# Designing a minibinder against a YopX domain protein

The target is a YopX protein domain-containing protein. Its binding site combines strands with loops that carry both polar and hydrophobic side chains.

Target sequence: MREIKFRGMGINGEWYYGNISIIKQRIKSMGIDPGSYISNKAGVPFAYKVRPETVGQFTGLKDKNGRDIYEGDILRVWEENEHVPNRDSGGGIIDFDKIEGFSQLGVVDFKSAWFTYETKKHQKEREEDIFAPLDFTNNYEVTGNIYEDSELIKSK

Starting binder, a helical miniprotein of 83 residues: MSEKEEELVKEIYKELVKKLRKGREYAKKHGVDEFESMGDFYMVPKIHEYIEKLIRKLKISEEEAYDIFDEVLMEAFEEVMSQ

All structures and outcomes here come from computation, with no experimental measurement. Each variant is built on and compared with the incumbent, the best design so far.

## 1. E63G

What does E63G do in binder helix 3?

Prediction: Binding is essentially unchanged, and the incumbent stays. Glutamate and glycine both merely graze target Q25, suggesting that this side chain contributes little. Elsewhere, binder F35 gains contact with target M30.

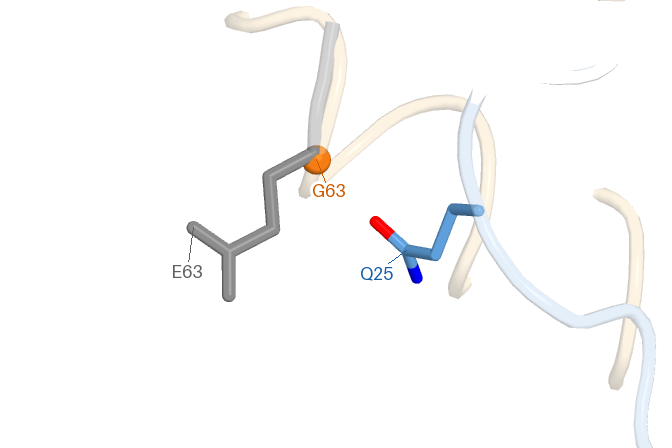
E63G near target Q25, with the old side chain gray, the new one orange and target residues blue. In every panel, a dashed line is a polar contact in that particular model; the text goes by what most predictions agree on, which may be fewer bonds.

## 2. D70R

What follows when D70R reverses a charge in helix 3?

Prediction: Computed affinity falls sharply, and the change is dropped. Binder D70 rests against target I27 and K28 and hydrogen-bonds to S29 and the backbone of K28 and S29. Arginine yields no reliable bound model, probably because its long, positive side chain cannot accept hydrogen bonds from this loop as a carboxylate can.

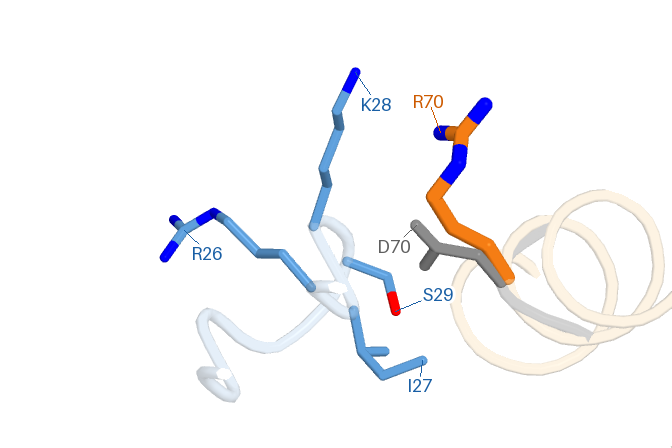
D70R overlaid on the earlier pose, beside target R26, I27, K28 and S29.

## 3. F41K

How does F41K fare in helix 2?

Prediction: The variant is level by the score and is not kept. Binder F41 lies against target F46, while lysine touches both F46 and P45 of the target, so its hydrocarbon stem may substitute for the ring. Binder I47 loses contact with target I23.

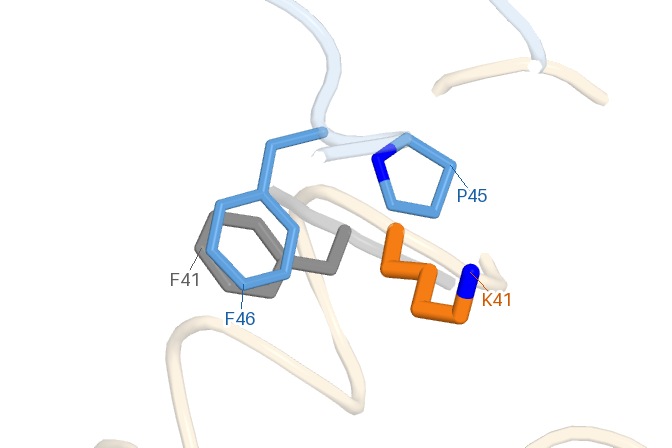
F41K with target P45 and F46.

## 4. D40R/M74E

What comes of D40R/M74E, in helices 2 and 3?

Prediction: The pair is predicted to strengthen binding, giving a new incumbent. Binder D40 hydrogen-bonds to target A47 backbone to backbone, whereas arginine reaches that backbone with its side chain. Binder residue 74 touches target S29 before and after, and binder F35 gains contact with target M30. Arginine's hydrogen bond may help, but neither change is tested alone.

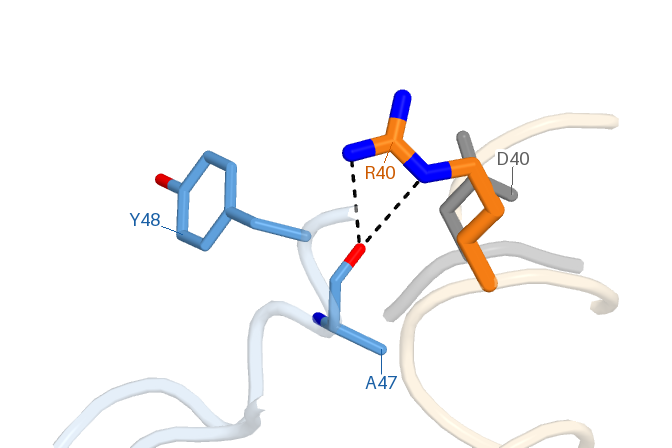
D40R with target A47 and Y48.

## 5. E63L/D70G

How does E63L/D70G in helix 3 affect binding?

Prediction: It is predicted to impair binding severely and is discarded. Binder E63 only brushes target Q25, while binder D70 bonds to the target loop at K28 and S29. The variant cannot be placed with confidence. Loss of the aspartate is the likelier cause, given the earlier single changes, though leucine may contribute.

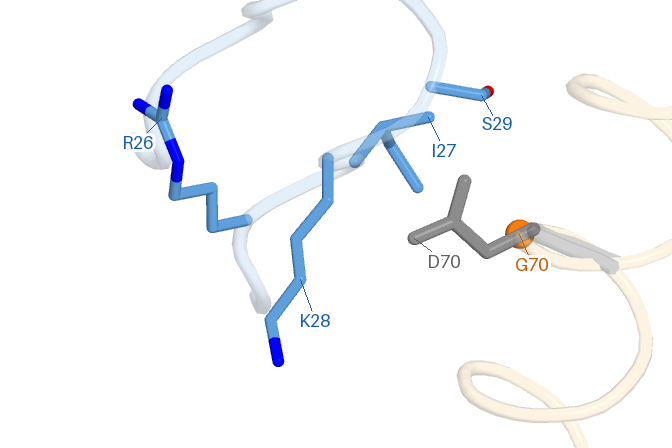
D70G overlaid on the earlier pose, beside target R26, I27, K28 and S29.

## 6. F41Y/E74Y

What if F41Y/E74Y puts tyrosines in helices 2 and 3?

Prediction: Modelled affinity holds steady, so the incumbent remains. Binder Y41 keeps the contact with target F46 and adds target V44, while binder Y74 meets target S29 as glutamate does. The added contact brings no evident benefit.

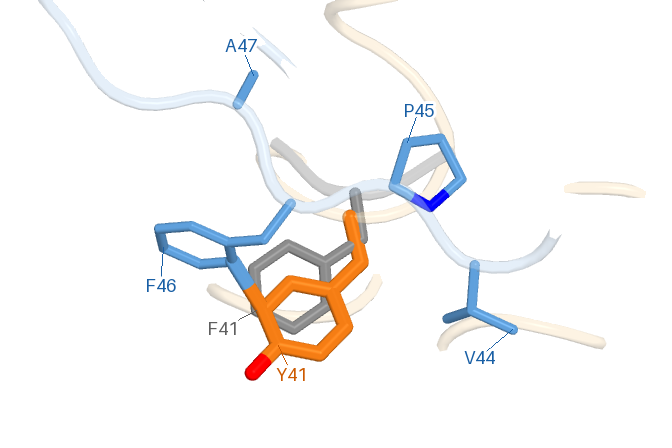
F41Y with target V44, P45, F46 and A47.

## 7. P45L

What happens when P45L replaces a proline in binder helix 2?

Prediction: The change is predicted to weaken binding and is left behind. In the incumbent, this proline lightly touches target S21, S39 and P45; leucine retains only the touch on S21. Binder F41 gains contact with target P45. The compact ring may fit better, although such faint contacts explain little.

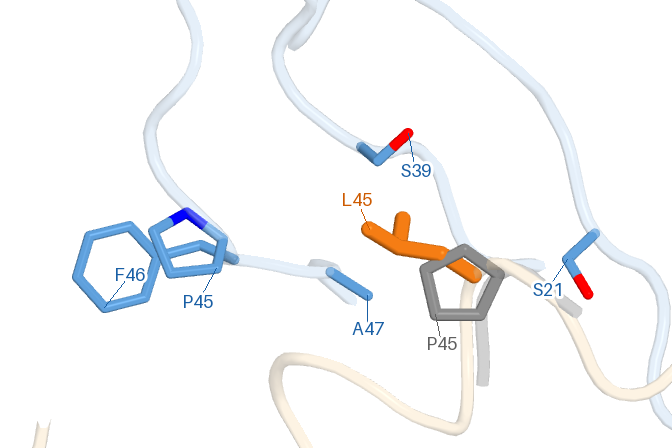
Binder P45L with target S21, S39, P45, F46 and A47.

## 8. Y66D

What is the effect of Y66D in helix 3?

Prediction: The variant is far inferior by the score and is rejected. Binder Y66 lies across target K24, Q25 and I27 and hydrogen-bonds to the K24 backbone. With aspartate, no dependable binding arrangement emerges. A short, charged side chain presumably lacks both the ring's surface and the hydroxyl's reach.

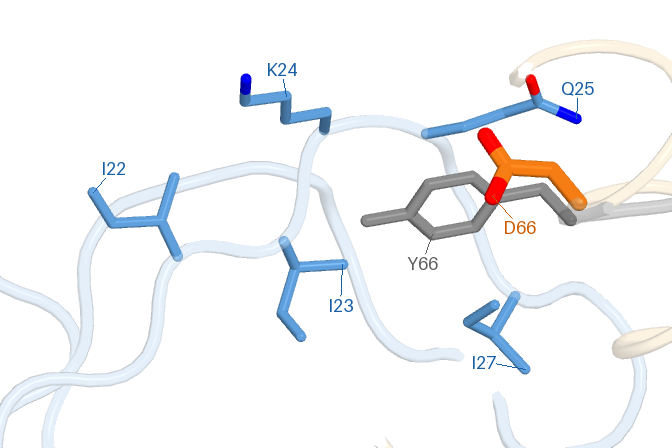
Y66D overlaid on the earlier pose, beside target I22, I23, K24, Q25 and I27.

## 9. H48P

How does a proline introduced by H48P fare in helix 2?

Prediction: It is predicted to boost binding and joins the incumbent. Binder H48 has no lasting target contact, whereas proline settles against target strand residues S21 and I23. Binder I47 also gains contact with target I27. Proline often bends helices, and here it may bring nonpolar surface closer to the strand.

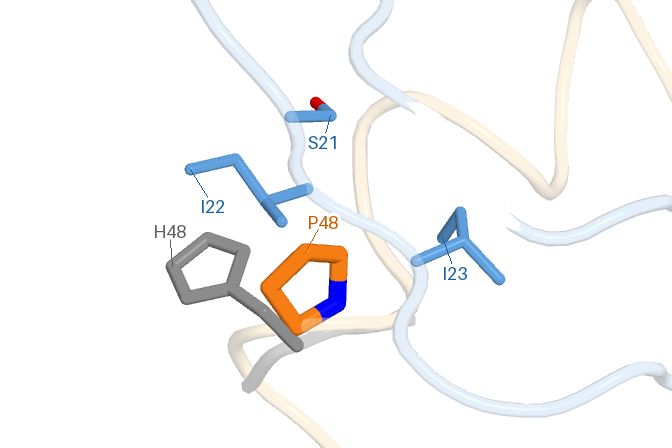
H48P with target S21, I22 and I23.

## 10. Y50F

What does removing a hydroxyl from helix 2 with Y50F do?

Prediction: Expected affinity stays about the same, and tyrosine is retained. Neither residue consistently reaches the target, which probably explains the indifference.

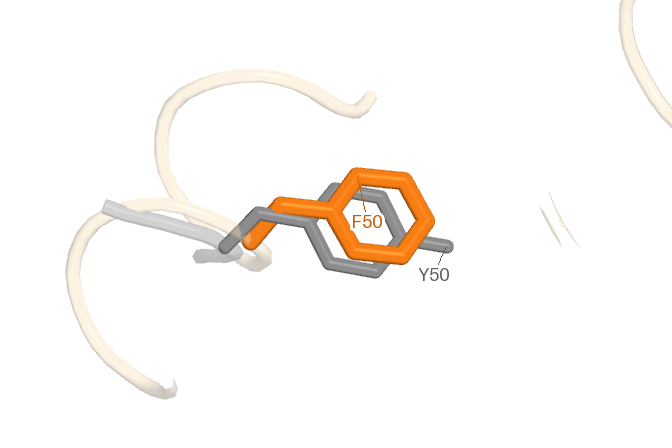
Y50F, with no target residue close enough to draw.

## 11. Y66M/D67Y

How do the neighbouring changes Y66M/D67Y in helix 3 fare?

Prediction: They are predicted to diminish binding greatly and are dropped. They remove the binder's Y66 ring from target K24, Q25 and I27, along with the D67 side chain that hydrogen-bonds to target Q25. No trustworthy complex results. Losing the tyrosine may suffice, as with Y66D, but the two effects cannot be separated.

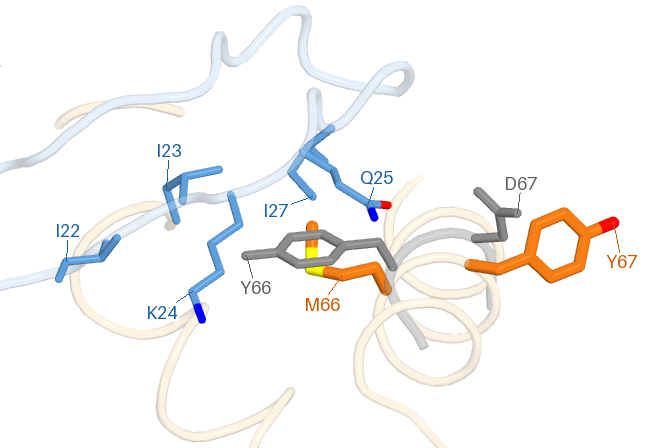
Y66M/D67Y with target I22, I23, K24, Q25 and I27.

## 12. Y26F/M38F

What if Y26F/M38F places phenylalanines in helices 1 and 2?

Prediction: The variant roughly ties by the score, leaving the incumbent in place. Binder F26 keeps tyrosine's contact with target V44 and adds F46. Binder F38 presses against target M30, which methionine only skims. Binder P45 loses its backbone hydrogen bond to target S21, possibly offsetting these gains.

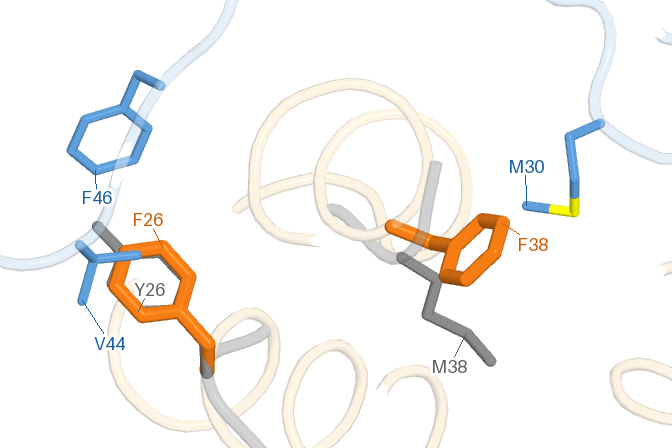
Y26F/M38F with target M30, V44 and F46.

## 13. F41R

What does F41R do in helix 2?

Prediction: Computed affinity rises, and this variant becomes the incumbent. Phenylalanine touches target V44 and F46. Arginine keeps both contacts, adds target P45, and hydrogen-bonds to the backbone of target V44 and P45. Binder L20 and E36 also gain contacts with target M30 and F46, respectively. Since lysine makes little difference in an earlier background, the guanidinium group's hydrogen bonding probably matters more than charge alone.

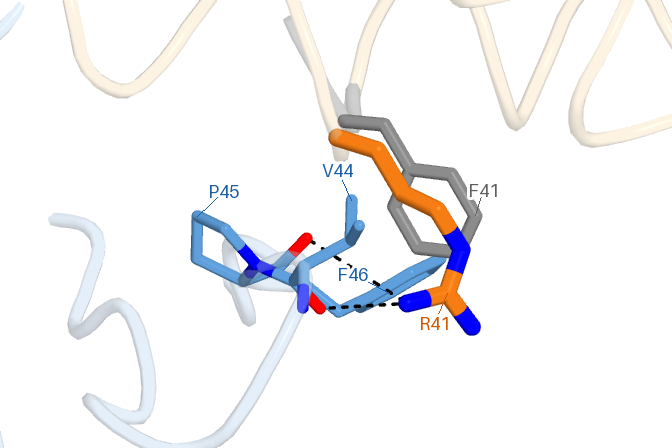
F41R with target V44, P45 and F46.

## 14. L73I

How does the altered branching of L73I fare in helix 3?

Prediction: Binding is expected to stay much the same, and leucine remains. Either side chain offers target M30 a hydrophobic partner. Binder F35 and I47 gain contacts with target G31 and I27, respectively, while hydrogen bonds vanish between binder R41 and target V44 and between binder P45 and target S21. These shifts may cancel.

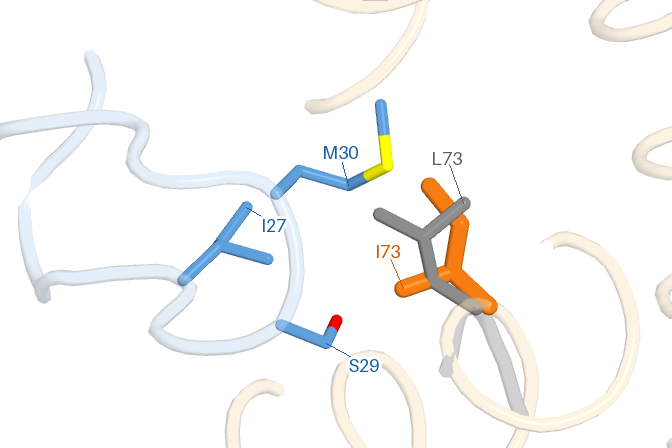
L73I with target I27, S29 and M30.

## 15. R40I

What follows when R40I puts a hydrophobic residue in helix 2?

Prediction: The variant is inferior by the score, so arginine stays. Isoleucine touches target F46 and A47 and preserves the backbone-to-backbone bond with A47, but its side chain cannot hydrogen-bond. Binder E36 loses target F46 and binder R41 loses target V44, although binder Y42 gains target P45. Arginine may therefore support its neighbours as well as making its own bond.

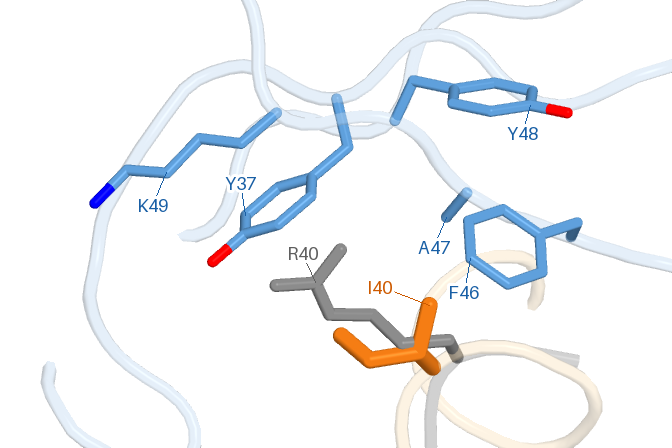
R40I with target Y37, F46, A47, Y48 and K49.

## 16. P48N/D67T

What comes of P48N/D67T, in helices 2 and 3?

Prediction: The pair is predicted to weaken binding and is not adopted. Binder N48 trades proline's contact with target S21 for a hydrogen bond to the target I22 backbone, and binder T67 loses aspartate's bond to target Q25. Binder E63 gains contact with Q25, but binder V44 leaves target I23 and binder P45 loses its bond to target S21. Either change could be responsible.

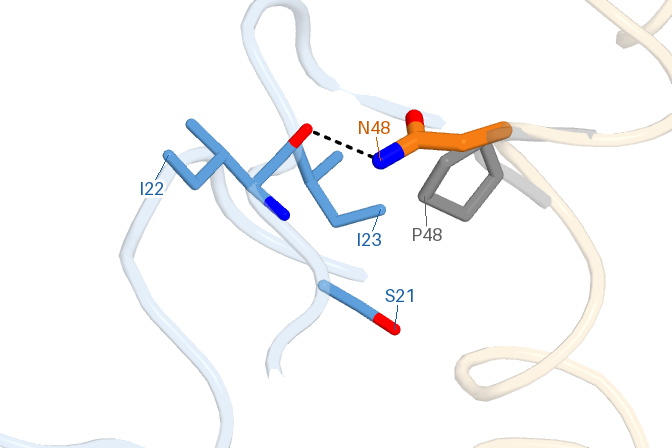
P48N with target S21, I22 and I23.

## The final design

The best design is variant 13, which carries D40R/F41R/H48P/M74E. It is far superior to the start by the score, and its interface is modelled with confidence.

Final sequence: MSEKEEELVKEIYKELVKKLRKGREYAKKHGVDEFESMGRRYMVPKIPEYIEKLIRKLKISEEEAYDIFDEVLEEAFEEVMSQ

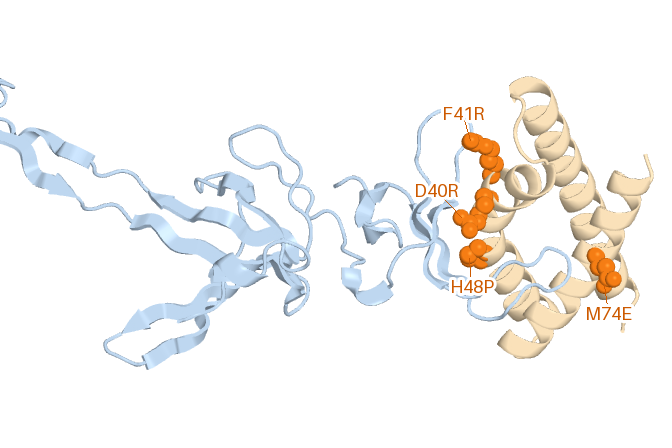
The final complex, with the target pale blue, the binder pale orange and side chains that differ from the start as orange spheres.

## What this target wants

In binder helix 3, the predictions favor tyrosine at 66, spanning target K24, Q25 and I27, and aspartate at 70, accepting hydrogen bonds from the loop at target K28 and S29. Hydrophobic binder residues complete the surface: L20, F35, L73 and F77 surround target M30, and binder V44 meets target I23, I32, Y37 and A47.

In binder helix 2, they favor arginines at 40 and 41, which bond to the target backbone at V44, P45 and A47, and compact prolines at 45 and 48 near target S21.

Above all, the predictions argue against replacing binder Y66 or D70, and also against isoleucine at 40 or leucine at 45. The aromatic swaps tried at binder positions 26, 38, 41, 50 and 74 bring no clear predicted gain.